# Side-chain changes in a nanobody against a tail assembly chaperone

The target was a tail assembly chaperone from Actinomycetes, possibly a single domain of it.

Target sequence: MAILDFKTLLDEAEKAPAVELKGIKGESIKLRKFENLPGADFKAVLKYIDIIQDDKVSEAGKIDAMDKCLVAAADKKDALKLALEKLPMGARNKVFGVWMEDGEAGNS

Starting nanobody, numbered sequentially along the chain: QVQLVESGGGLVRPGGSLRLSCAASGSILILLAGGWYRQAPGKQRELVARIDLIGFTDYADSVKGRFTISRDNAKNAVYLQMNSLKPEDTAVYYCNALILGLGPRYYWGQGTQVTVSS

Predicted structure:
Amino acid sequence: MAILDFKTLLDEAEKAPAVELKGIKGESIKLRKFENLPGADFKAVLKYIDIIQDDKVSEAGKIDAMDKCLVAAADKKDALKLALEKLPMGARNKVFGVWMEDGEAGNS
Amino acid sequence: QVQLVESGGGLVRPGGSLRLSCAASGSILILLAGGWYRQAPGKQRELVARIDLIGFTDYADSVKGRFTISRDNAKNAVYLQMNSLKPEDTAVYYCNALILGLGPRYYWGQGTQVTVSS
Repeated sequence: MAILDFKTLLDEAEKAPAVELKGIKGESIKLRKFENLPGADFKAVLKYIDIIQDDKVSEAGKIDAMDKCLVAAADKKDALKLALEKLPMGARNKVFGVWMEDGEAGNS
Repeated sequence: QVQLVESGGGLVRPGGSLRLSCAASGSILILLAGGWYRQAPGKQRELVARIDLIGFTDYADSVKGRFTISRDNAKNAVYLQMNSLKPEDTAVYYCNALILGLGPRYYWGQGTQVTVSS
């Protein structure tokens, strides 16, 4: 018989590894991995990935969707919104790439 | 349950071309990133080309200008167009893809042989 404790599941998700952005006004922001996102944030990320992949969406719209993915993943969403306004595109792409490509082995 | 199926390998003369394809199987998959690696006998596996979600590409120096990676988001597929092939391109080519299911996971294909020989 398997027994699952809801509080333990939440605690494990909160402690799971994340990408950390340091040095934002003396604080850090954590970008949670996909499998550790609360349901609403996970749904938001899926929606914005669909926008990124849509050939009919403008470059500006895709950049906005990338930012919204990061905000959905963030533990401090308002702080990240403000930080993203200051980042040049190259640095934003680096942040997005590190967060998006932080995955585990699937086979072999 | 997720499988990567490679195709397009074979025997070609120097100066020829091949197009490798890699398609992910499974329902409701998002291809986050894809790439091709190659391994010749007695050598370590090396990155040939990769492409990320937004279309940025990275290539090994030895293939720049000759190989082109691309992706088809509707088909969850990655392609490697190989032009001006040289005997030193001979290797088993492996697809590697980062695929979102419950979480992001890296998968490897089984490999397809590319042989460039007179």

Nothing was measured: every structure and outcome described here was computed.

## 1. Position 53

Changing the nanobody's leucine 53 to tyrosine gave a poorer predicted binder than the starting design, which remained the incumbent. In CDR2, Leu53 had nestled among the target's Ile49, Ile52, Gln53 and Phe96. The mutant could not be placed with confidence, perhaps because a rigid, hydroxyl-tipped ring fitted badly into this mostly hydrophobic site.

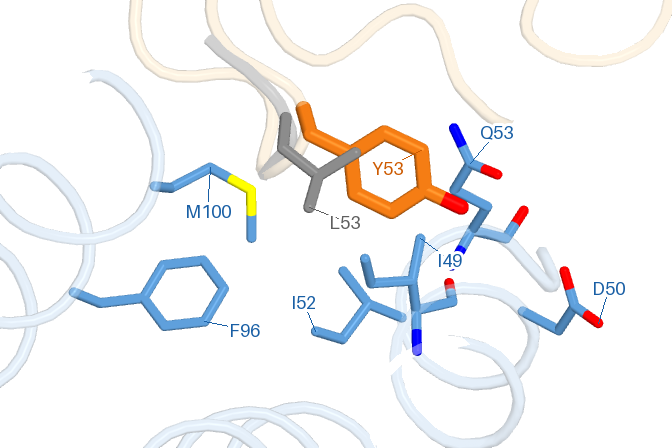
Leucine 53 to tyrosine, laid onto the earlier design's pose near the target's Ile49, Ile52, Gln53 and Phe96, with the old side chain gray, the new one orange and target residues blue. Dashes in these pictures mark polar contacts in a single prediction; the text follows the consensus of the predictions, so the two can differ.

## 2. Positions 54 and 102

With isoleucine 54 to methionine and leucine 102 to tyrosine, the mutant was a better predicted binder and became the incumbent. In CDR2, Ile54 had rested against the target's Met66 alone, whereas Met54 also reached Ile52, Lys62 and Phe96. In CDR3, Leu102 had grazed the target's Glu35 and Phe42, and Tyr102 grazed only Glu35. Methionine's flexible reach was a plausible explanation, but neither change was tested alone.

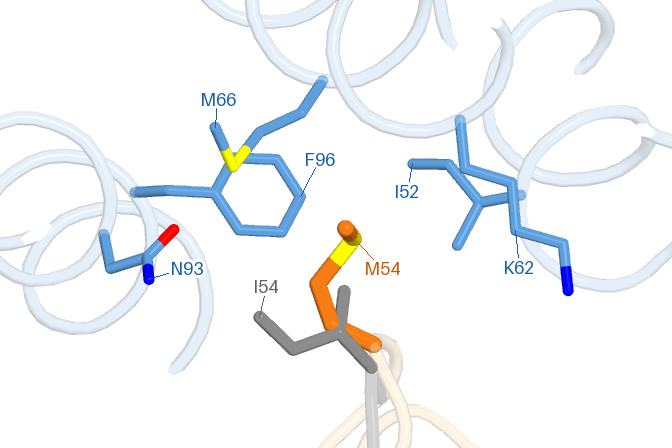
Isoleucine 54 to methionine, with the target's Ile52, Lys62, Met66 and Phe96.

## 3. Position 30

Isoleucine 30 to tyrosine produced neither a better nor a poorer predicted binder, so the incumbent stayed. Ile30, in CDR1, had touched the target's Ile49. The mutant docked differently, with Tyr30 against the target's Lys94 and Gly97, so the tie said little about how tyrosine would suit the original site.

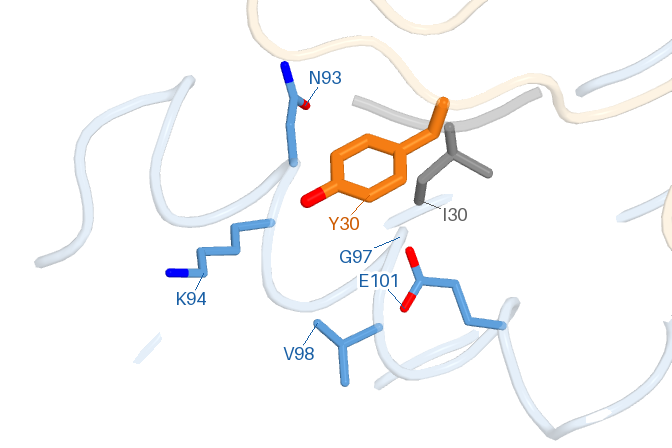
Isoleucine 30 to tyrosine, with the old binder laid onto the new pose near the target's Lys94 and Gly97.

## 4. Positions 54 and 103

A far poorer predicted binder came from methionine 54 to asparagine together with glycine 103 to aspartate. No reliable pose emerged, and the pair was dropped. Short, polar asparagine probably could not replace methionine among the target's Ile52, Met66 and Phe96. In CDR3, Gly103 had brushed the target's Glu35, which might have repelled an aspartate. Either change could have been responsible.

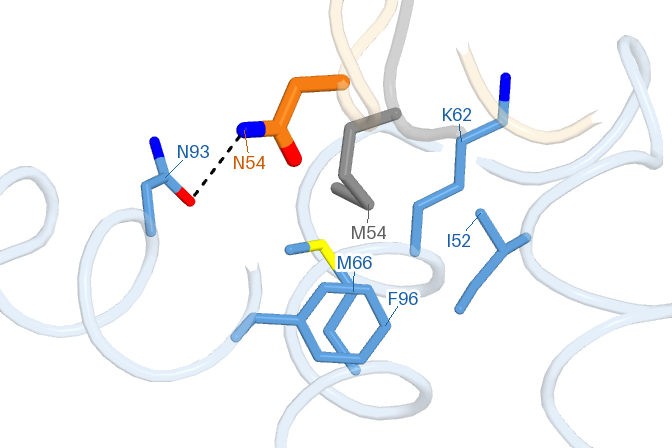
Methionine 54 to asparagine, with the target's Ile52, Lys62, Met66 and Phe96.

## 5. Position 32

The mutant carrying leucine 32 to isoleucine was a much poorer predicted binder and was discarded. Leu32, in CDR1, had lain against the target's Phe34 and Met100; with isoleucine, the docking became uncertain. The two side chains are equally large and similarly hydrophobic, but isoleucine branches closer to the backbone, suggesting that exact shape mattered here.

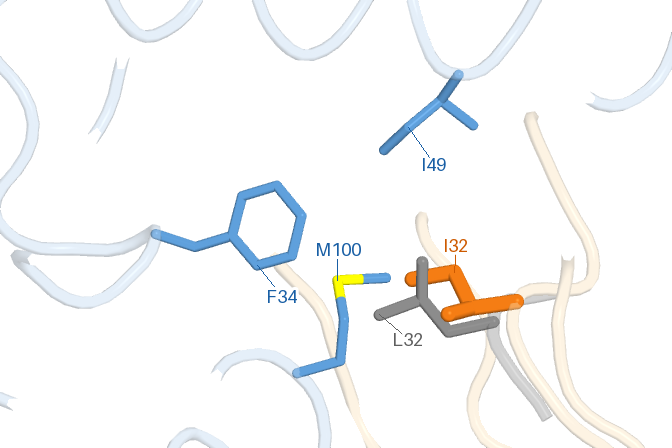
Leucine 32 to isoleucine, with the target's Phe34, Ile49 and Met100.

## 6. Position 98

Leucine 98 to aspartate made a poorer predicted binder, leaving the incumbent in place. The CDR3 leucine had leaned on the target's Glu101, and the mutant had no dependable pose. Aspartate would have given up nonpolar contact and set one negative charge beside another, a likely reason for the decline.

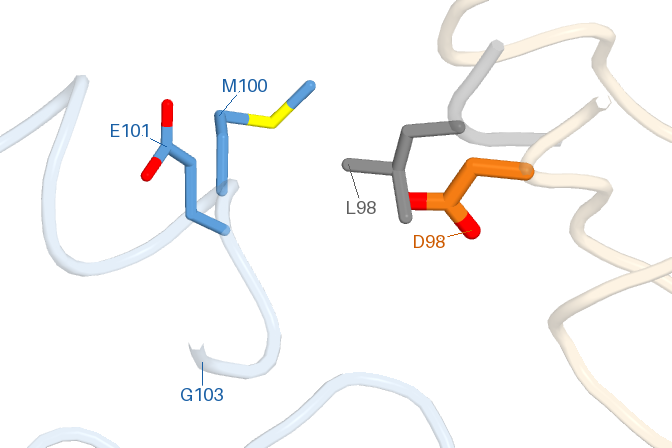
Leucine 98 to aspartate, with the target's Met100, Glu101 and Gly103.

## 7. Positions 54 and 106

Combining methionine 54 to tryptophan with tyrosine 106 to arginine yielded a poorer predicted binder, which was not kept. Tyr106, in CDR3, had touched the target's Glu101 and Gly103, hydrogen-bonded to the Glu101 backbone, and paired its own backbone with the target's Glu104 and Gly106. The mutant's placement was unresolved. Losing that ring may have hurt, as may crowding Met54's site with tryptophan.

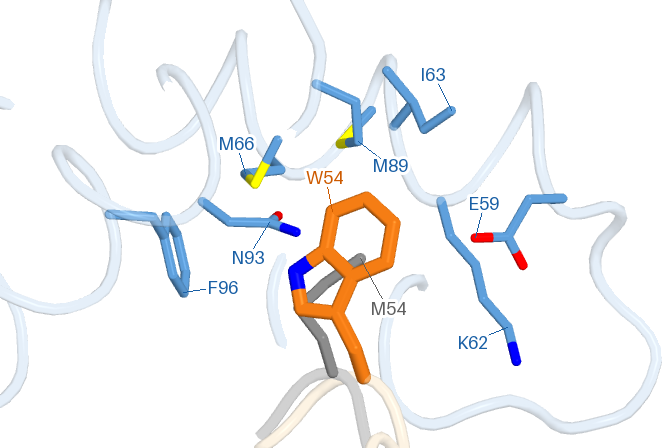
Methionine 54 to tryptophan, with the target's Lys62, Ile63, Met66 and Phe96.

## 8. Positions 102 and 105

Tyrosine 102 to phenylalanine plus arginine 105 to serine resulted in a far poorer predicted binder, and both were set aside. In CDR3, Arg105 had formed a salt bridge with the target's Glu104 and touched Gly106, while Tyr102 only skimmed the target's Glu35. Serine cannot form a salt bridge, making it the likelier culprit, though the paired changes and an uncertain pose left this open.

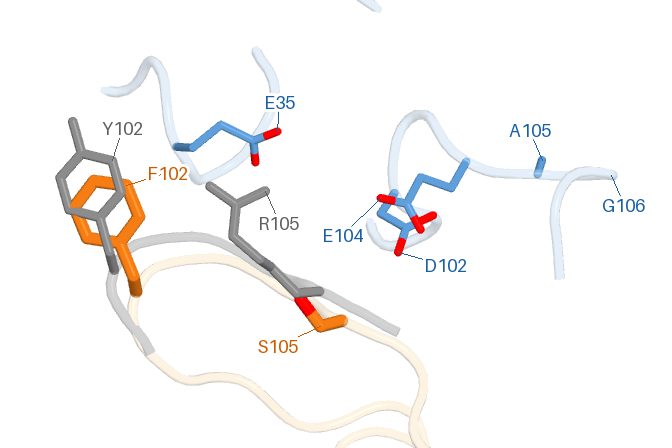
Arginine 105 to serine and tyrosine 102 to phenylalanine, with the target's Glu35, Glu104 and Gly106.

## 9. Positions 30 and 102

When isoleucine 30 to proline was paired with tyrosine 102 to threonine, the mutant was a much poorer predicted binder. It lacked a credible pose, and the incumbent stood. Proline restricts the backbone and might have bent CDR1 away from the target's Ile49. Tyr102's faint contact with the target's Glu35 offered little explanation, although a role in shaping CDR3 remained possible.

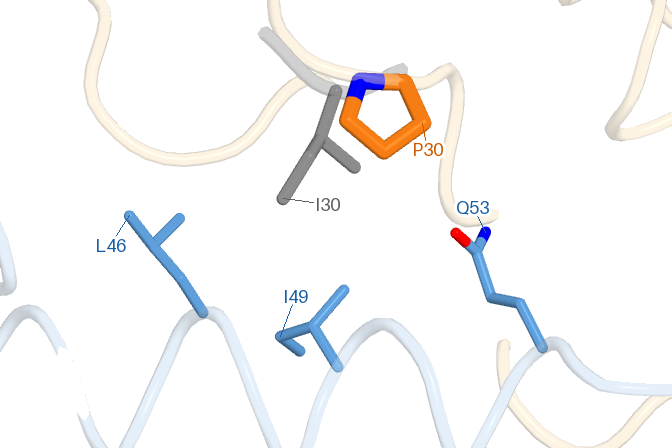
Isoleucine 30 to proline, with the target's Leu46, Ile49 and Gln53.

## 10. Position 104

Proline 104 to alanine, in CDR3, gave a better predicted binder, which took over as the incumbent. Alanine kept proline's contact with the target's Phe34 and its backbone hydrogen bond to Glu104, but no longer touched the target's Gly103. Elsewhere, the nanobody's Arg105 gained contact with the target's Ala105, and framework Asn73 lost contact with the target's Gln53. These small shifts did not clearly explain the gain; a less constrained loop may have settled more easily.

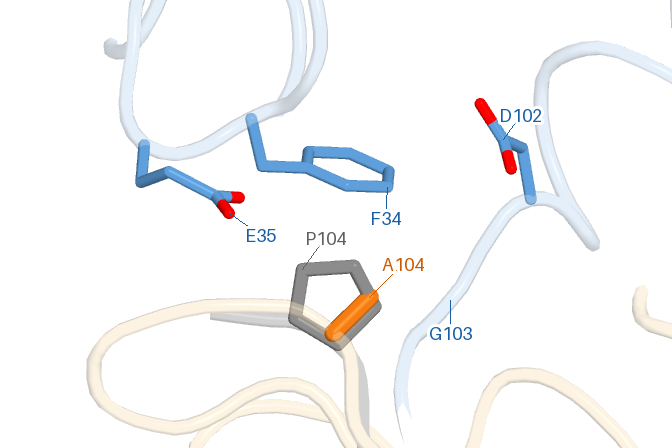
Proline 104 to alanine, with the target's Phe34, Glu35 and Gly103.

## 11. Position 53

With leucine 53 to arginine, the nanobody was a far poorer predicted binder, so leucine stayed. It had been surrounded by the target's Ile49, Ile52, Gln53, Phe96 and Met100, while the mutant found no convincing position. Burying a charge there would probably be costly. Together with the tyrosine mutant, this suggested a site suited to a compact, nonpolar side chain.

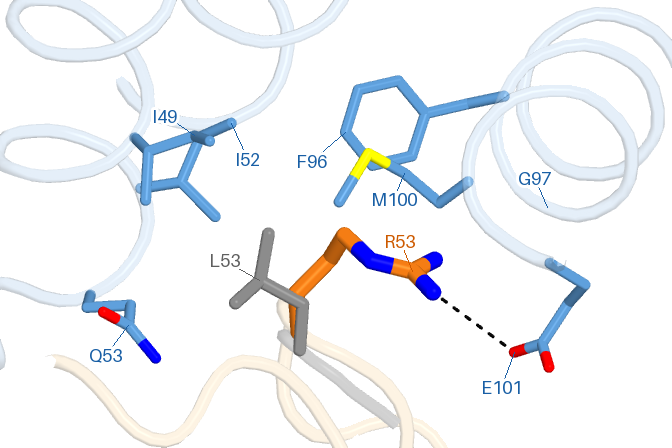
Leucine 53 to arginine, with the target's Ile49, Ile52, Gln53, Phe96 and Met100.

## 12. Positions 32 and 52

Leucine 32 to phenylalanine and aspartate 52 to proline together made a much poorer predicted binder. The complex could not be modelled confidently, and neither change was retained. Phenylalanine may have overfilled Leu32's place against the target's Phe34 and Met100. Asp52 had made only marginal contact with the target's Glu101, but proline could have distorted CDR2 just ahead of Leu53 and Met54.

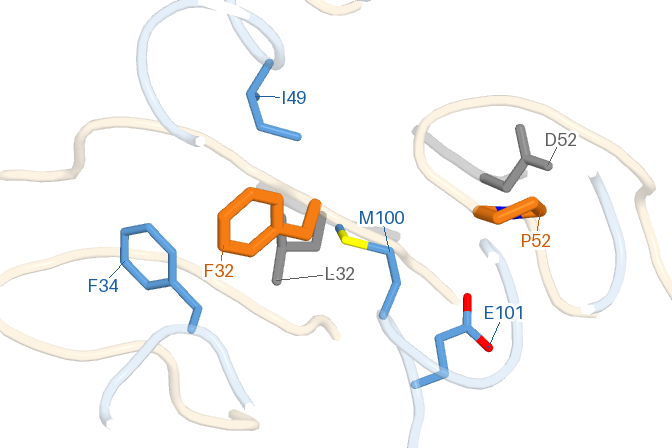
Leucine 32 to phenylalanine and aspartate 52 to proline, with the target's Phe34, Met100 and Glu101.

## 13. Positions 31 and 107

The mutant with leucine 31 to threonine and tyrosine 107 to valine was a far poorer predicted binder and was rejected. Leu31, in CDR1, had scarcely met the target's Gln53, whereas Tyr107, in CDR3, had lain along the target's Gly106 and Asn107. Valine may have been too small to cover that stretch, but with two changes and no trustworthy pose, the cause stayed unclear.

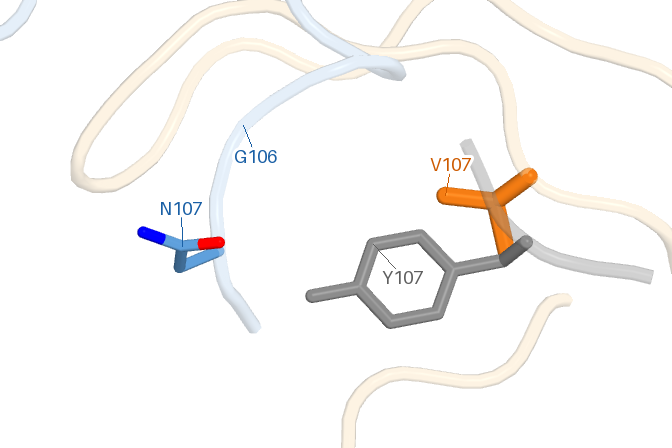
Tyrosine 107 to valine, with the target's Gly106 and Asn107.

## 14. Position 54

On its own, methionine 54 to tryptophan gave a poorer predicted binder, and methionine was retained. In this incumbent, Met54 touched the target's Ile52 and Met66; Trp54 touched both, plus Lys62 and Phe96. The broader contact did not account for the outcome. A stiff, bulky ring may have fitted less comfortably than methionine's pliable chain.

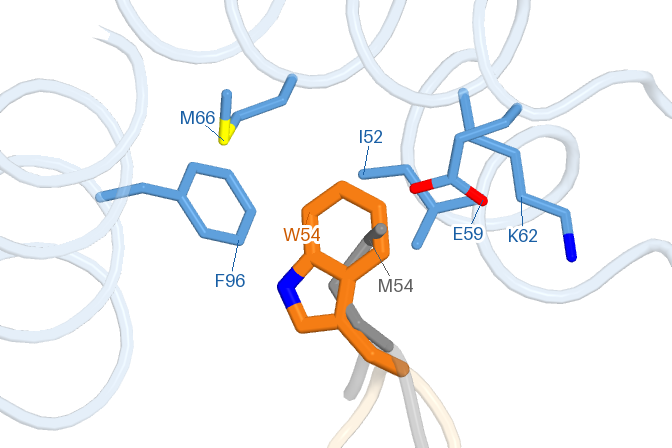
Methionine 54 to tryptophan, with the target's Ile52, Lys62, Met66 and Phe96.

## 15. Positions 30 and 103

Isoleucine 30 to tyrosine, joined by glycine 103 to lysine, produced a far better predicted binder that became the incumbent. Where Ile30 had touched only the target's Ile49, Tyr30 lay along Leu46, Ile49, Asp50 and Gln53, hydrogen-bonding to Asp50 and the Leu46 backbone. Where glycine had grazed the target's Glu35, Lys103 rested against it and formed a salt bridge with the target's Glu104.

The nanobody's Met54, Phe56 and Asn73 also gained contacts with the target's Ile63, Asn93 and Gln53, respectively, while Arg105 lost some packing against the target's Glu104 and Ala105. Tyr30 alone had made no difference in an earlier incumbent, and Lys103 was never tested alone, so the credit belonged to the pair.

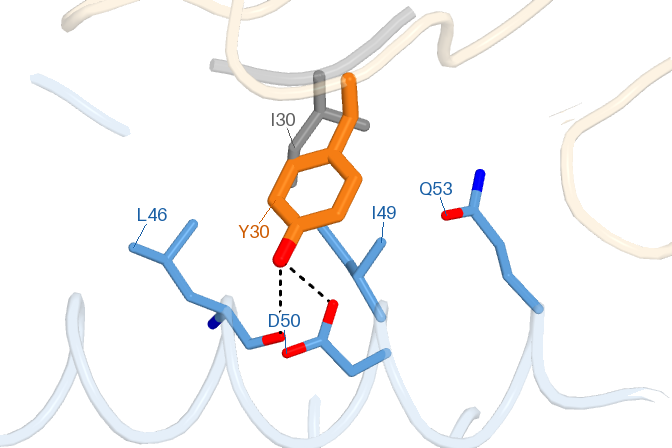
Isoleucine 30 to tyrosine, with the target's Leu46, Ile49, Asp50 and Gln53.

## 16. Position 106

A poorer predicted binder resulted from tyrosine 106 to valine, and the incumbent held. Valine preserved the backbone hydrogen bonds to the target's Glu104 and Gly106, but lost the contact with its Gly103 and the hydrogen bond to its Glu101 backbone. The nanobody's Tyr30 also lost its bond to the target's Leu46. Although Asp52 no longer sat close to the target's like-charged Glu101, that relief apparently did not compensate.

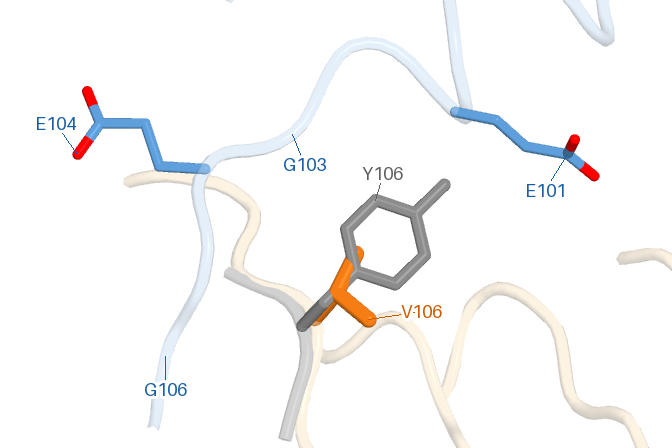
Tyrosine 106 to valine, with the target's Glu101, Gly103, Glu104 and Gly106.

## 17. Position 56

After phenylalanine 56 to tyrosine, the mutant was about as good a predicted binder as the incumbent, which was kept. Both rings rested on the target's Asn93 from CDR2, and the added hydroxyl found no hydrogen-bond partner on the target. The nanobody's Tyr30 lost contact with the target's Gln53, at no evident cost.

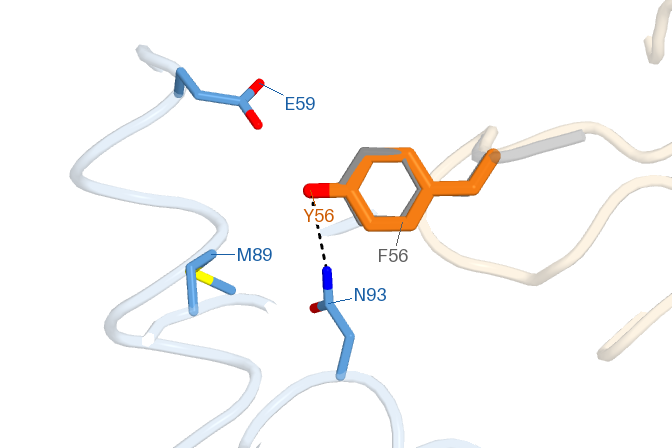
Phenylalanine 56 to tyrosine, with the target's Glu59, Met89 and Asn93.

## The resulting design

Mutant 15 was the best overall, carrying Tyr30, Met54, Tyr102, Lys103 and Ala104. It was a far better predicted binder than the starting nanobody, although its modelled interface was only moderately confident.

Final sequence: QVQLVESGGGLVRPGGSLRLSCAASGSILYLLAGGWYRQAPGKQRELVARIDLMGFTDYADSVKGRFTISRDNAKNAVYLQMNSLKPEDTAVYYCNALILGYKARYYWGQGTQVTVSS

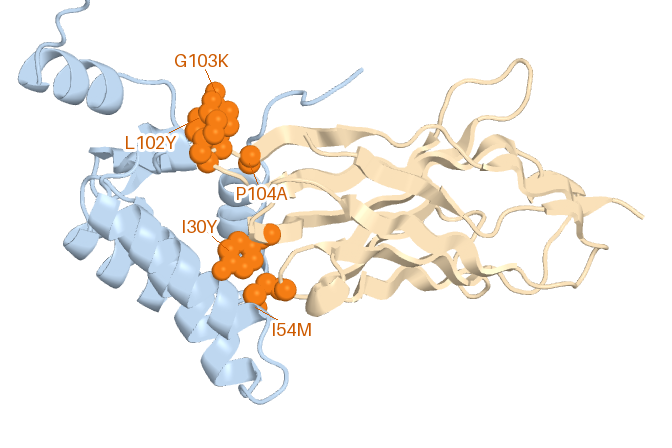
The whole final complex, with the target pale blue, the nanobody pale orange and side chains that differ from the start as orange spheres.

## What this target wants from a binder

Against the target's helices, the predictions favored well-fitted hydrophobic side chains: leucine at binder position 32 against Phe34 and Met100, leucine at 53 among Ile49, Ile52 and Phe96, and flexible methionine at 54 near Met66. Position 56 accepted either phenylalanine or tyrosine.

Along the target's C-terminal tail, they favored backbone pairing through binder positions 104 and 106, with alanine preferred over proline at 104 and tyrosine over valine at 106. The best design also set its Arg50 against the target's Glu101, and its Lys103 and Arg105 against the target's Glu104. Lys103 was favored in combination with Tyr30, which offered both a ring and a hydroxyl to the target helix bearing Leu46 and Asp50.

The predictions argued against isoleucine at binder position 32, tyrosine or arginine at 53, tryptophan at 54, and aspartate at 98 beside the target's Glu101. More tentatively, since these came only in paired changes, they discouraged proline at 30 or 52, asparagine at 54, aspartate at 103, and shrinking Arg105 or Tyr107.